# Shaping a nanobody against the toxin RelE

A phenylalanine sits on a loop just past the end of a helix, beside two isoleucines. This greasy patch belongs to our target, the addiction module toxin RelE from the Bacteroidota/Chlorobiota group. Our binder is a nanobody, and every structure and binding effect here is computed rather than observed.

Target: MAKRVIWSHQAHINRKEILQYWNERNKSNQYSRKLNELIKNAVIQISIFPKIGIPTDFEDVRCKTLKDYRIFYKEESDTISILSIWDCRKNPDEIKKIL

Starting nanobody: QVQLQESGGGLVQPGGSLRLSCAASGDISSILAMGWYRQAPGHQRELVAVKFKAFPSEYTESVKGRFTISRDNARKMVYLQMNSLKPEDTAVYYCNAIMDDPDDERLGRDQYWGQGTQVTVSS

Predicted structure:
């Protein structure tokens, strides 16, 4: 069965900023709406298949790739915690400014 | 809210085929994933197949190549085509739906289940 999903505060911020970036870049919400649907589907996939992501150096933290993004999550007994969504194309220094 | 109603279960010989149907009513446009689970006596309910809105369908290993999940949005139906049936496939089969909530952090919590349909594979 699918596990309950919990979004961290950081992951909420990451998702909003990603969608806003594409809205501004494209002058349209067409892509960001599709991307948001993909993110939600990926989170549901993780909730059904918690081992689908690649293990990381952090205990119980896994990473699933979606397009140019990486979704970091932690599996607990009855929950999946979405920890962050990383843009693989962004400069790490720019990400630190908003973290 | 979604209501789910299964049909198409029955008794079949090994090697036979069945097609399970799940009729969905209510707000089906908000469904992110639909799936089939099964429960044999003395066992926990296990995933059989899941169809995602945005990704390819996934199957448990024991049914790959034999079962196919599909969705007919016009008829508000989800199907499970079950071929090459084995006695091990004997179980109650349940339809499941996972709903989107665009304004809520409850993703994955709103799950809906049908009442189940019995599949018996026996010579």

Numbering runs sequentially along each chain, not by an antibody scheme. At the start, the binder's CDR2 loop covers that phenylalanine, target Phe49, and the adjoining helix, which CDR3 also touches. Every change is made to the binder, and each design is compared with the parent, the best design so far.

## 1. Ser57Thr/Pro102Asp

Ser57 in CDR2 has no steady contact, and Pro102 in CDR3 grazes target Lys40. Is this design an upgrade or a downgrade?

Result: A predicted upgrade, and the new parent. Asp102 forms a salt bridge with Lys40, and binder Asp101 gains a backbone hydrogen bond to it, while Thr57 stays clear. Charge pairing plausibly helps, though neither change is tested alone.

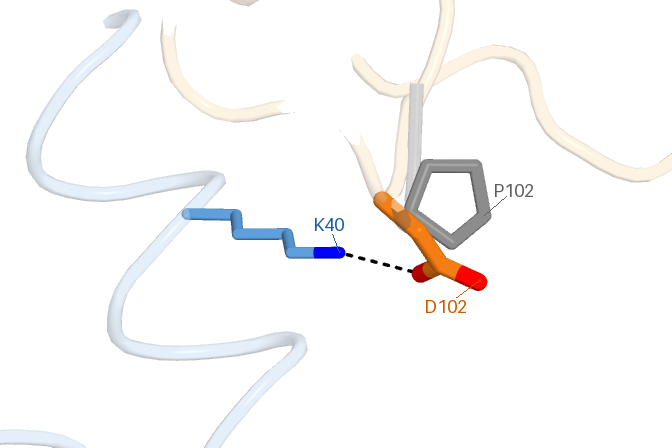
Pro102Asp beside target Lys40, with the old side chain gray, the new one orange and target residues blue. Only one of the repeated predictions is pictured each time, with dashes for its possible hydrogen bonds; the text follows the consensus of the predictions, so the two can differ.

## 2. Glu58Arg

Glu58 in CDR2 rests on target Phe49. Will arginine bind more tightly or more loosely?

Result: More loosely, the prediction says. Arg58 still touches Phe49, while binder Leu32 loses its packing on target Asn41. The contacts offer no clear cause.

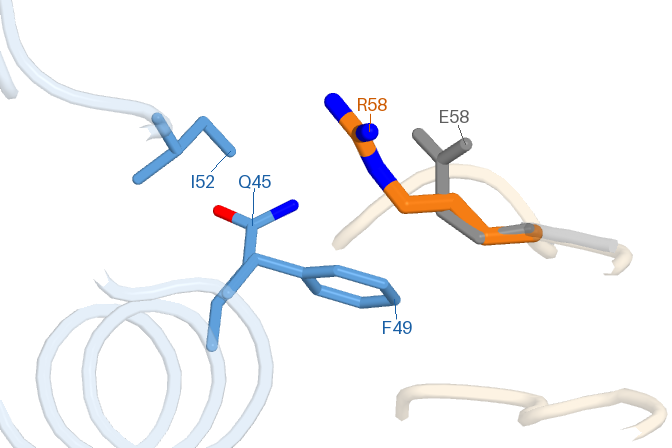
Glu58Arg with target Gln45, Phe49 and Ile52.

## 3. Ala54Leu/Gln111Ile

Ala54 in CDR2 touches target Asn41, and Gln111 in CDR3 hydrogen-bonds to the backbone of target Ala2. Does this pair make the binder stickier?

Result: Yes, it is predicted to be stickier, and it becomes the parent. Leu54 keeps alanine's backbone hydrogen bond to Asn41 and reaches target Glu37 and Leu38. Ile111 has no steady contact, but binder Arg109 takes over the bond to Ala2 and escapes the like charge of target Arg4. Either change could contribute.

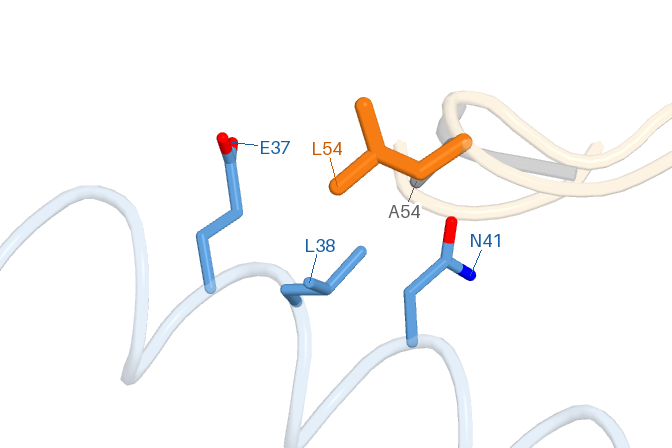
Ala54Leu with target Glu37, Leu38 and Asn41.

## 4. Phe55Leu

Phe55 in CDR2 spans target Leu38, Asn41, Ala42, Gln45, Lys64 and Leu66. Which bin does leucine belong in: stronger, weaker or no change?

Result: A stronger predicted binder, and our next parent. Leu55 gives up Lys64 and Leu66 but keeps the helix contacts. Binder Val50 now reaches target Ile48, and Glu58 reaches target Ile52. Leucine's shape may let the loop settle better against the helix.

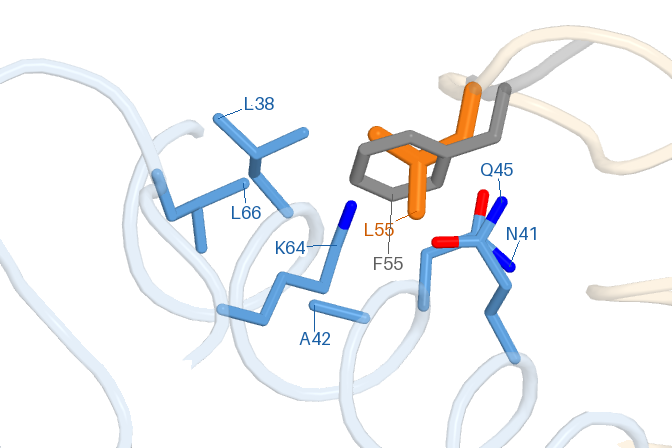
Phe55Leu with target Leu38, Asn41, Ala42, Gln45, Lys64 and Leu66.

## 5. Leu55His/Asp102Glu

Leu55 lies against the target helix, and Asp102 pairs with target Lys40. Upgrade or downgrade?

Result: A large predicted downgrade. His55 hydrogen-bonds to the backbone of target Ala42 but leaves Leu38, and Glu102 loses the salt bridge despite keeping the charge. Both losses could matter.

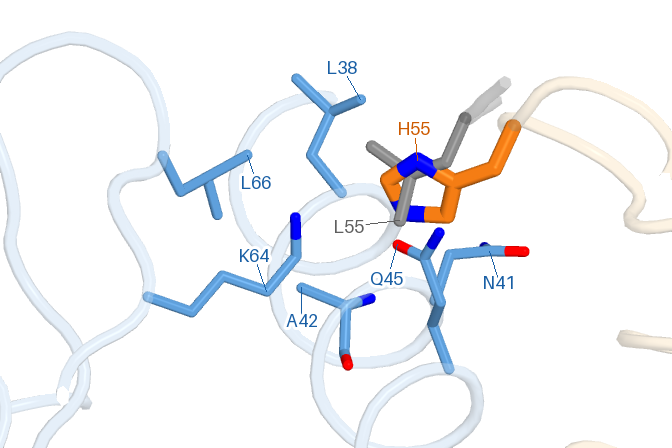
Leu55His with target Leu38, Asn41, Ala42, Gln45, Lys64 and Leu66.

## 6. Ala33Met/Glu58Arg

Ala33 in CDR1 brushes target Ile44, while Glu58 touches target Phe49 and Ile52. Tighter or looser than the parent?

Result: Looser in the model. Met33 reaches target Ile48, but binder Val50 loses that contact, and Arg58 lets go of Ile52. Methionine's own effect remains unknown.

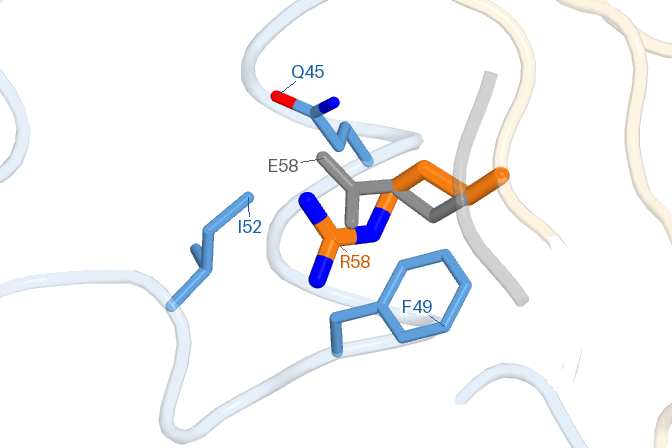
Glu58Arg with target Gln45, Phe49 and Ile52.

## 7. Phe52Tyr

Phe52 in CDR2 nestles among target Ile44, Gln45, Ile48 and Phe49. Does adding a hydroxyl make the binder stickier?

Result: No, it is predicted to be less sticky. Tyr52 keeps only Gln45. Burying a hydroxyl among nonpolar groups is costly, which may push the ring off the patch.

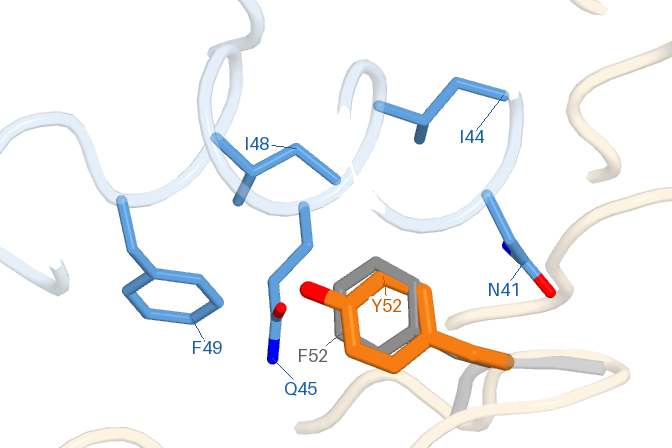
Phe52Tyr with target Asn41, Ile44, Gln45, Ile48 and Phe49.

## 8. Arg109Leu/Asp110Leu

In CDR3, Arg109 skims target Arg4, and Asp110 has no steady partner. Stronger, weaker or unchanged?

Result: Weaker, as computed. Leu109 finds target Ile44, and Leu110 finds nothing. CDR2 loses contacts with target Asn41, Ile48 and Ile52, suggesting that the binder shifts.

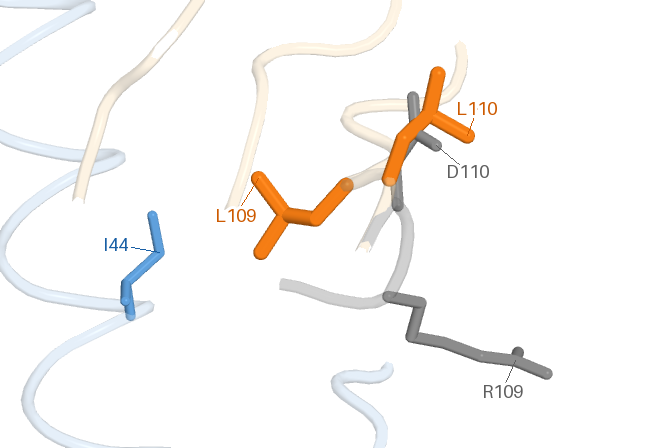
Arg109Leu/Asp110Leu near target Ile44, with the old binder laid onto the new pose.

## 9. Glu58Arg/Leu107Phe

Glu58 touches target Phe49 and Ile52, and Leu107 in CDR3 lies on target Lys40, Val43 and Ile44. Is this pair an upgrade?

Result: It is a steep predicted downgrade. Both new residues keep the old partners, but binder Asp104 stops packing on target Trp7 and His12. Arg58 is suspect from its earlier showing, though the contacts hardly explain so large a drop.

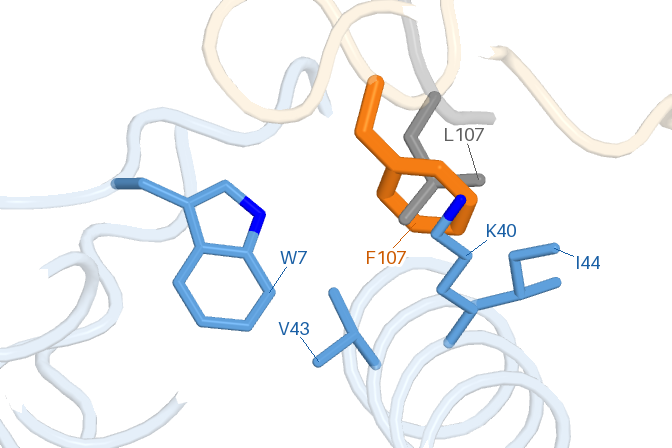
Leu107Phe with target Trp7, Lys40, Val43 and Ile44.

## 10. Leu32Glu

Leu32 in CDR1 touches target Glu37 and Ile44 and makes a backbone hydrogen bond to Asn41. Will glutamate bind more tightly or more loosely?

Result: Far more loosely by prediction, with no reliable placement on the target. We cannot read contacts, but an acid would plausibly repel Glu37 and suit Ile44 poorly.

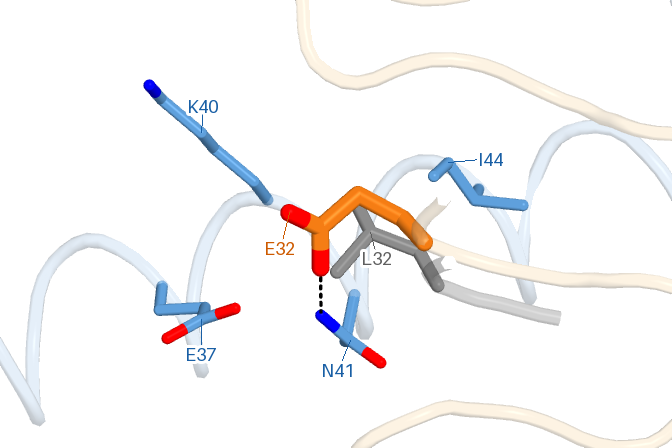
Leu32Glu with target Glu37, Lys40, Asn41 and Ile44.

## 11. Leu107Phe

Leu107 covers target Lys40, Val43 and Ile44. Does phenylalanine alone make the binder stickier?

Result: No, the model finds it about equally sticky, and the parent stays. Phe107 adds target Trp7, while CDR2 loses contacts with Ile48 and Ile52, perhaps cancelling the gain. This points to Arg58, or the combination, as the trouble in design 9.

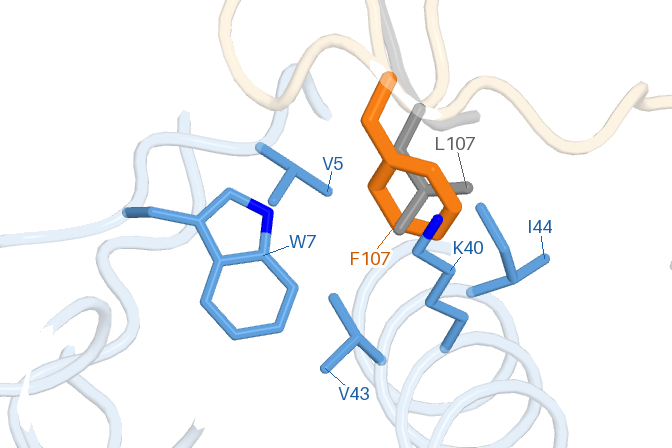
Leu107Phe with target Val5, Trp7, Lys40, Val43 and Ile44.

## 12. Leu32Glu/Leu107Phe

Both leucines touch target Ile44, one from CDR1 and one from CDR3. Which bin takes this pair?

Result: A much weaker predicted binder. Glu32 hydrogen-bonds to target Asn41 but sits near the like charge of Glu37, and Phe107 leaves the helix for target Ile6. The single changes implicate Glu32.

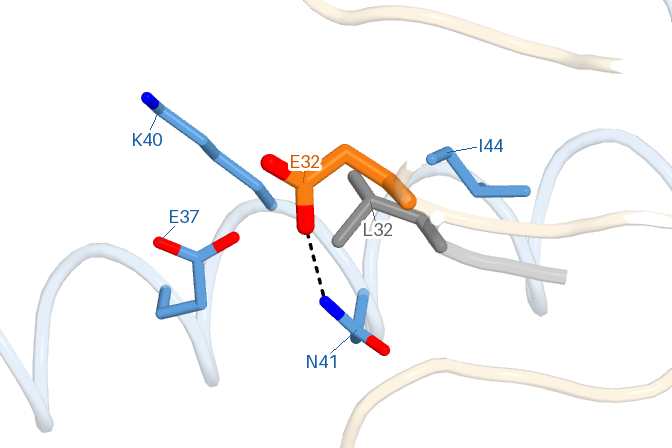
Leu32Glu with target Glu37, Lys40, Asn41 and Ile44.

## 13. Arg109Leu

Arg109 only just reaches target Arg4. On its own, is leucine an upgrade or a downgrade?

Result: A computed downgrade. Leu109 again meets target Ile44, while CDR2 loses contacts with Ile48, Phe49 and Ile52. The new contact seems to come at the expense of established ones.

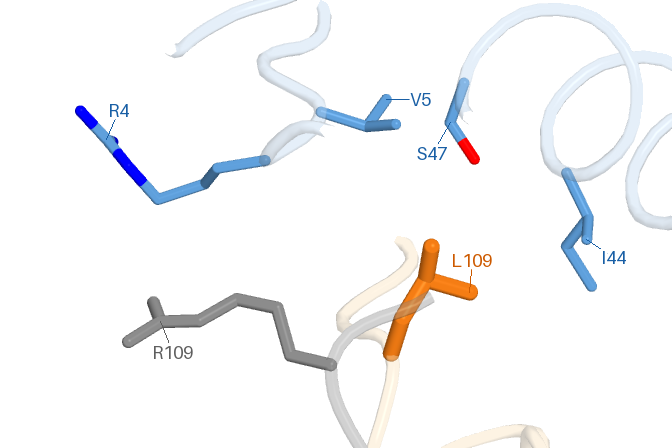
Arg109Leu with target Arg4, Val5, Ile44 and Ser47.

## 14. Leu55Ile

Leu55 touches target Leu38, Asn41, Ala42 and Gln45. Will its isomer hold more tightly or more loosely?

Result: Much more loosely, according to the prediction. Ile55 loses Leu38 and Ala42, and binder Leu32 loses its backbone bond to Asn41. Isoleucine branches closer to the backbone, so shape probably matters here as well as greasiness.

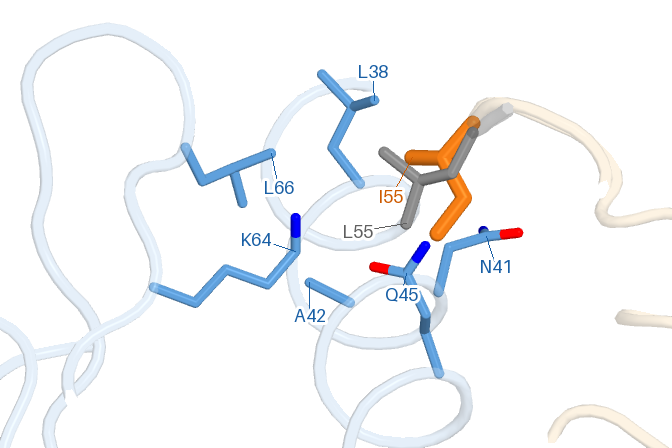
Leu55Ile with target Leu38, Asn41, Ala42, Gln45, Lys64 and Leu66.

## 15. Glu105Asn/Ile111Gln

In CDR3, Glu105 grazes target Val5, and Ile111 has no steady contact. Do these changes make the binder stickier?

Result: No, less sticky in the model. Asn105 hydrogen-bonds to the backbone of target Trp7, and the restored Gln111 merely brushes Ala2. Binder Arg109 packs on target Arg4 again, possibly an unfavorable meeting, but we cannot divide the blame.

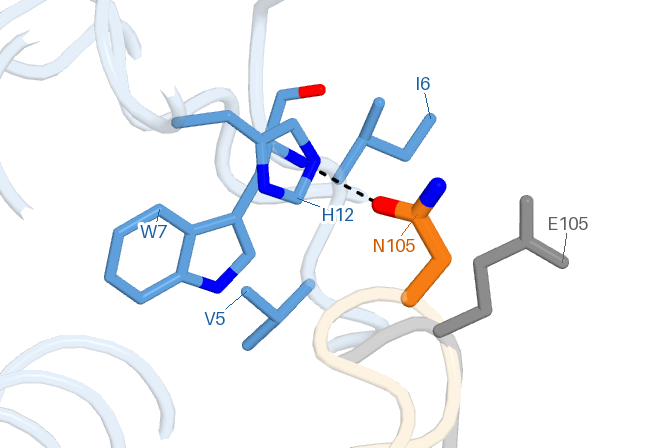
Glu105Asn with target Val5, Ile6, Trp7 and His12.

## 16. Leu32Glu/Arg109Leu

Leu32 rests on target Glu37 and Ile44, and Arg109 lies at the edge of target Arg4. Stronger, weaker or unchanged?

Result: Far weaker by prediction. Leu109 reaches target Val5 and Ile44, but Glu32 again approaches Glu37, and binder Phe52 slips off target Phe49. Each change is unfavorable alone, so both probably contribute.

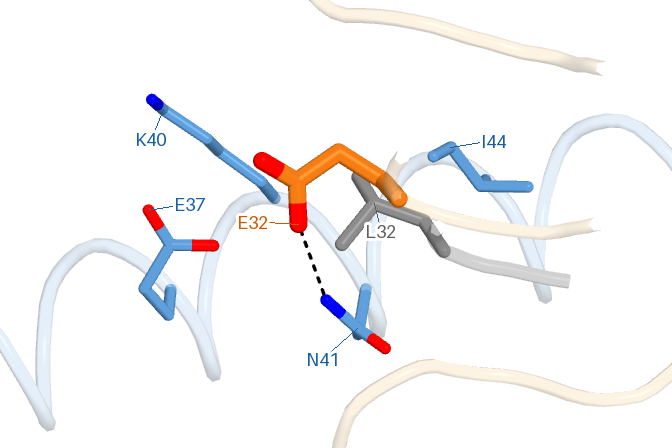
Leu32Glu with target Glu37, Lys40, Asn41 and Ile44.

## 17. Gly108Glu

Gly108 in CDR3 lightly touches target Ala2 and Ile44. Upgrade or downgrade?

Result: A predicted downgrade. Glu108 finds no steady partner, and binder Asp101 loses its backbone bond to target Lys40. The loop may need glycine's flexibility.

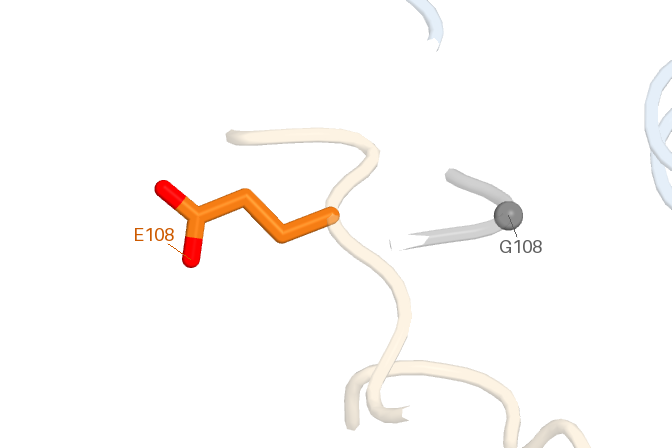
Gly108Glu, with the old binder laid onto the new pose and no target residue close enough to draw.

## 18. Phe52Ser

Phe52 contacts target Ile44, Gln45, Ile48 and Phe49. Does serine bind more tightly or more loosely?

Result: Far more loosely in the computation, which yields no trustworthy pose. Serine is presumably too small and polar to cover the patch.

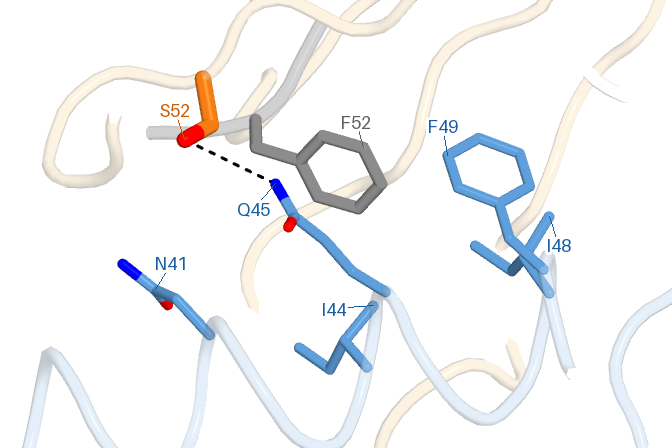
Phe52Ser with target Asn41, Ile44, Gln45, Ile48 and Phe49.

## What does this target want?

The best overall is design 4, carrying Ala54Leu/Phe55Leu/Ser57Thr/Pro102Asp/Gln111Ile. It is predicted to bind far better than the start, with a confidently modelled interface.

Final nanobody: QVQLQESGGGLVQPGGSLRLSCAASGDISSILAMGWYRQAPGHQRELVAVKFKLLPTEYTESVKGRFTISRDNARKMVYLQMNSLKPEDTAVYYCNAIMDDDDDERLGRDIYWGQGTQVTVSS

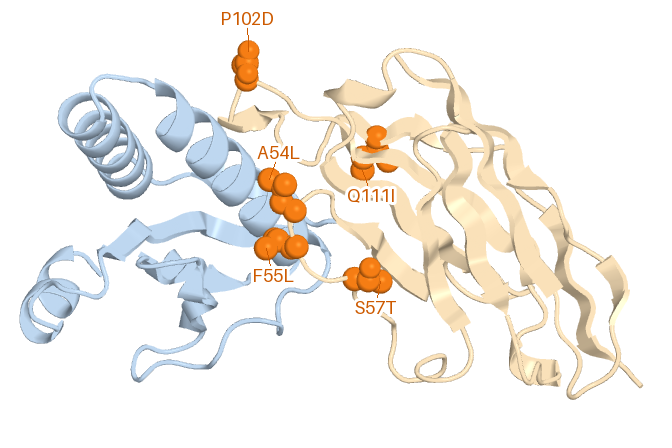
The final complex, with the target pale blue, the binder pale orange and side chains that differ from the start as orange spheres.

The predictions favor nonpolar cover for target Ile44, Ile48 and Phe49, centered on binder Phe52 and supported by Leu47, Val50, Ile98 and Leu107, where phenylalanine does about as well. Along the helix they favor leucine at binder positions 32 and 55. The best design also has Leu54 there, with backbone hydrogen bonds from positions 32, 53 and 54 to target Asn41.

Around this core, the favored design pairs opposite charges: binder Lys53 with target Glu37, Asp100 and Asp102 with target Lys40, and Asp104 with target Arg15.

The predictions argue against glutamate at binder position 32, tyrosine or serine at 52, isoleucine at 55, arginine at 58, glutamate at 108 and leucine at 109. Above all, they favor keeping CDR2 seated on the helix and its greasy patch, since new contacts elsewhere repeatedly fail to make up for loosening that fit.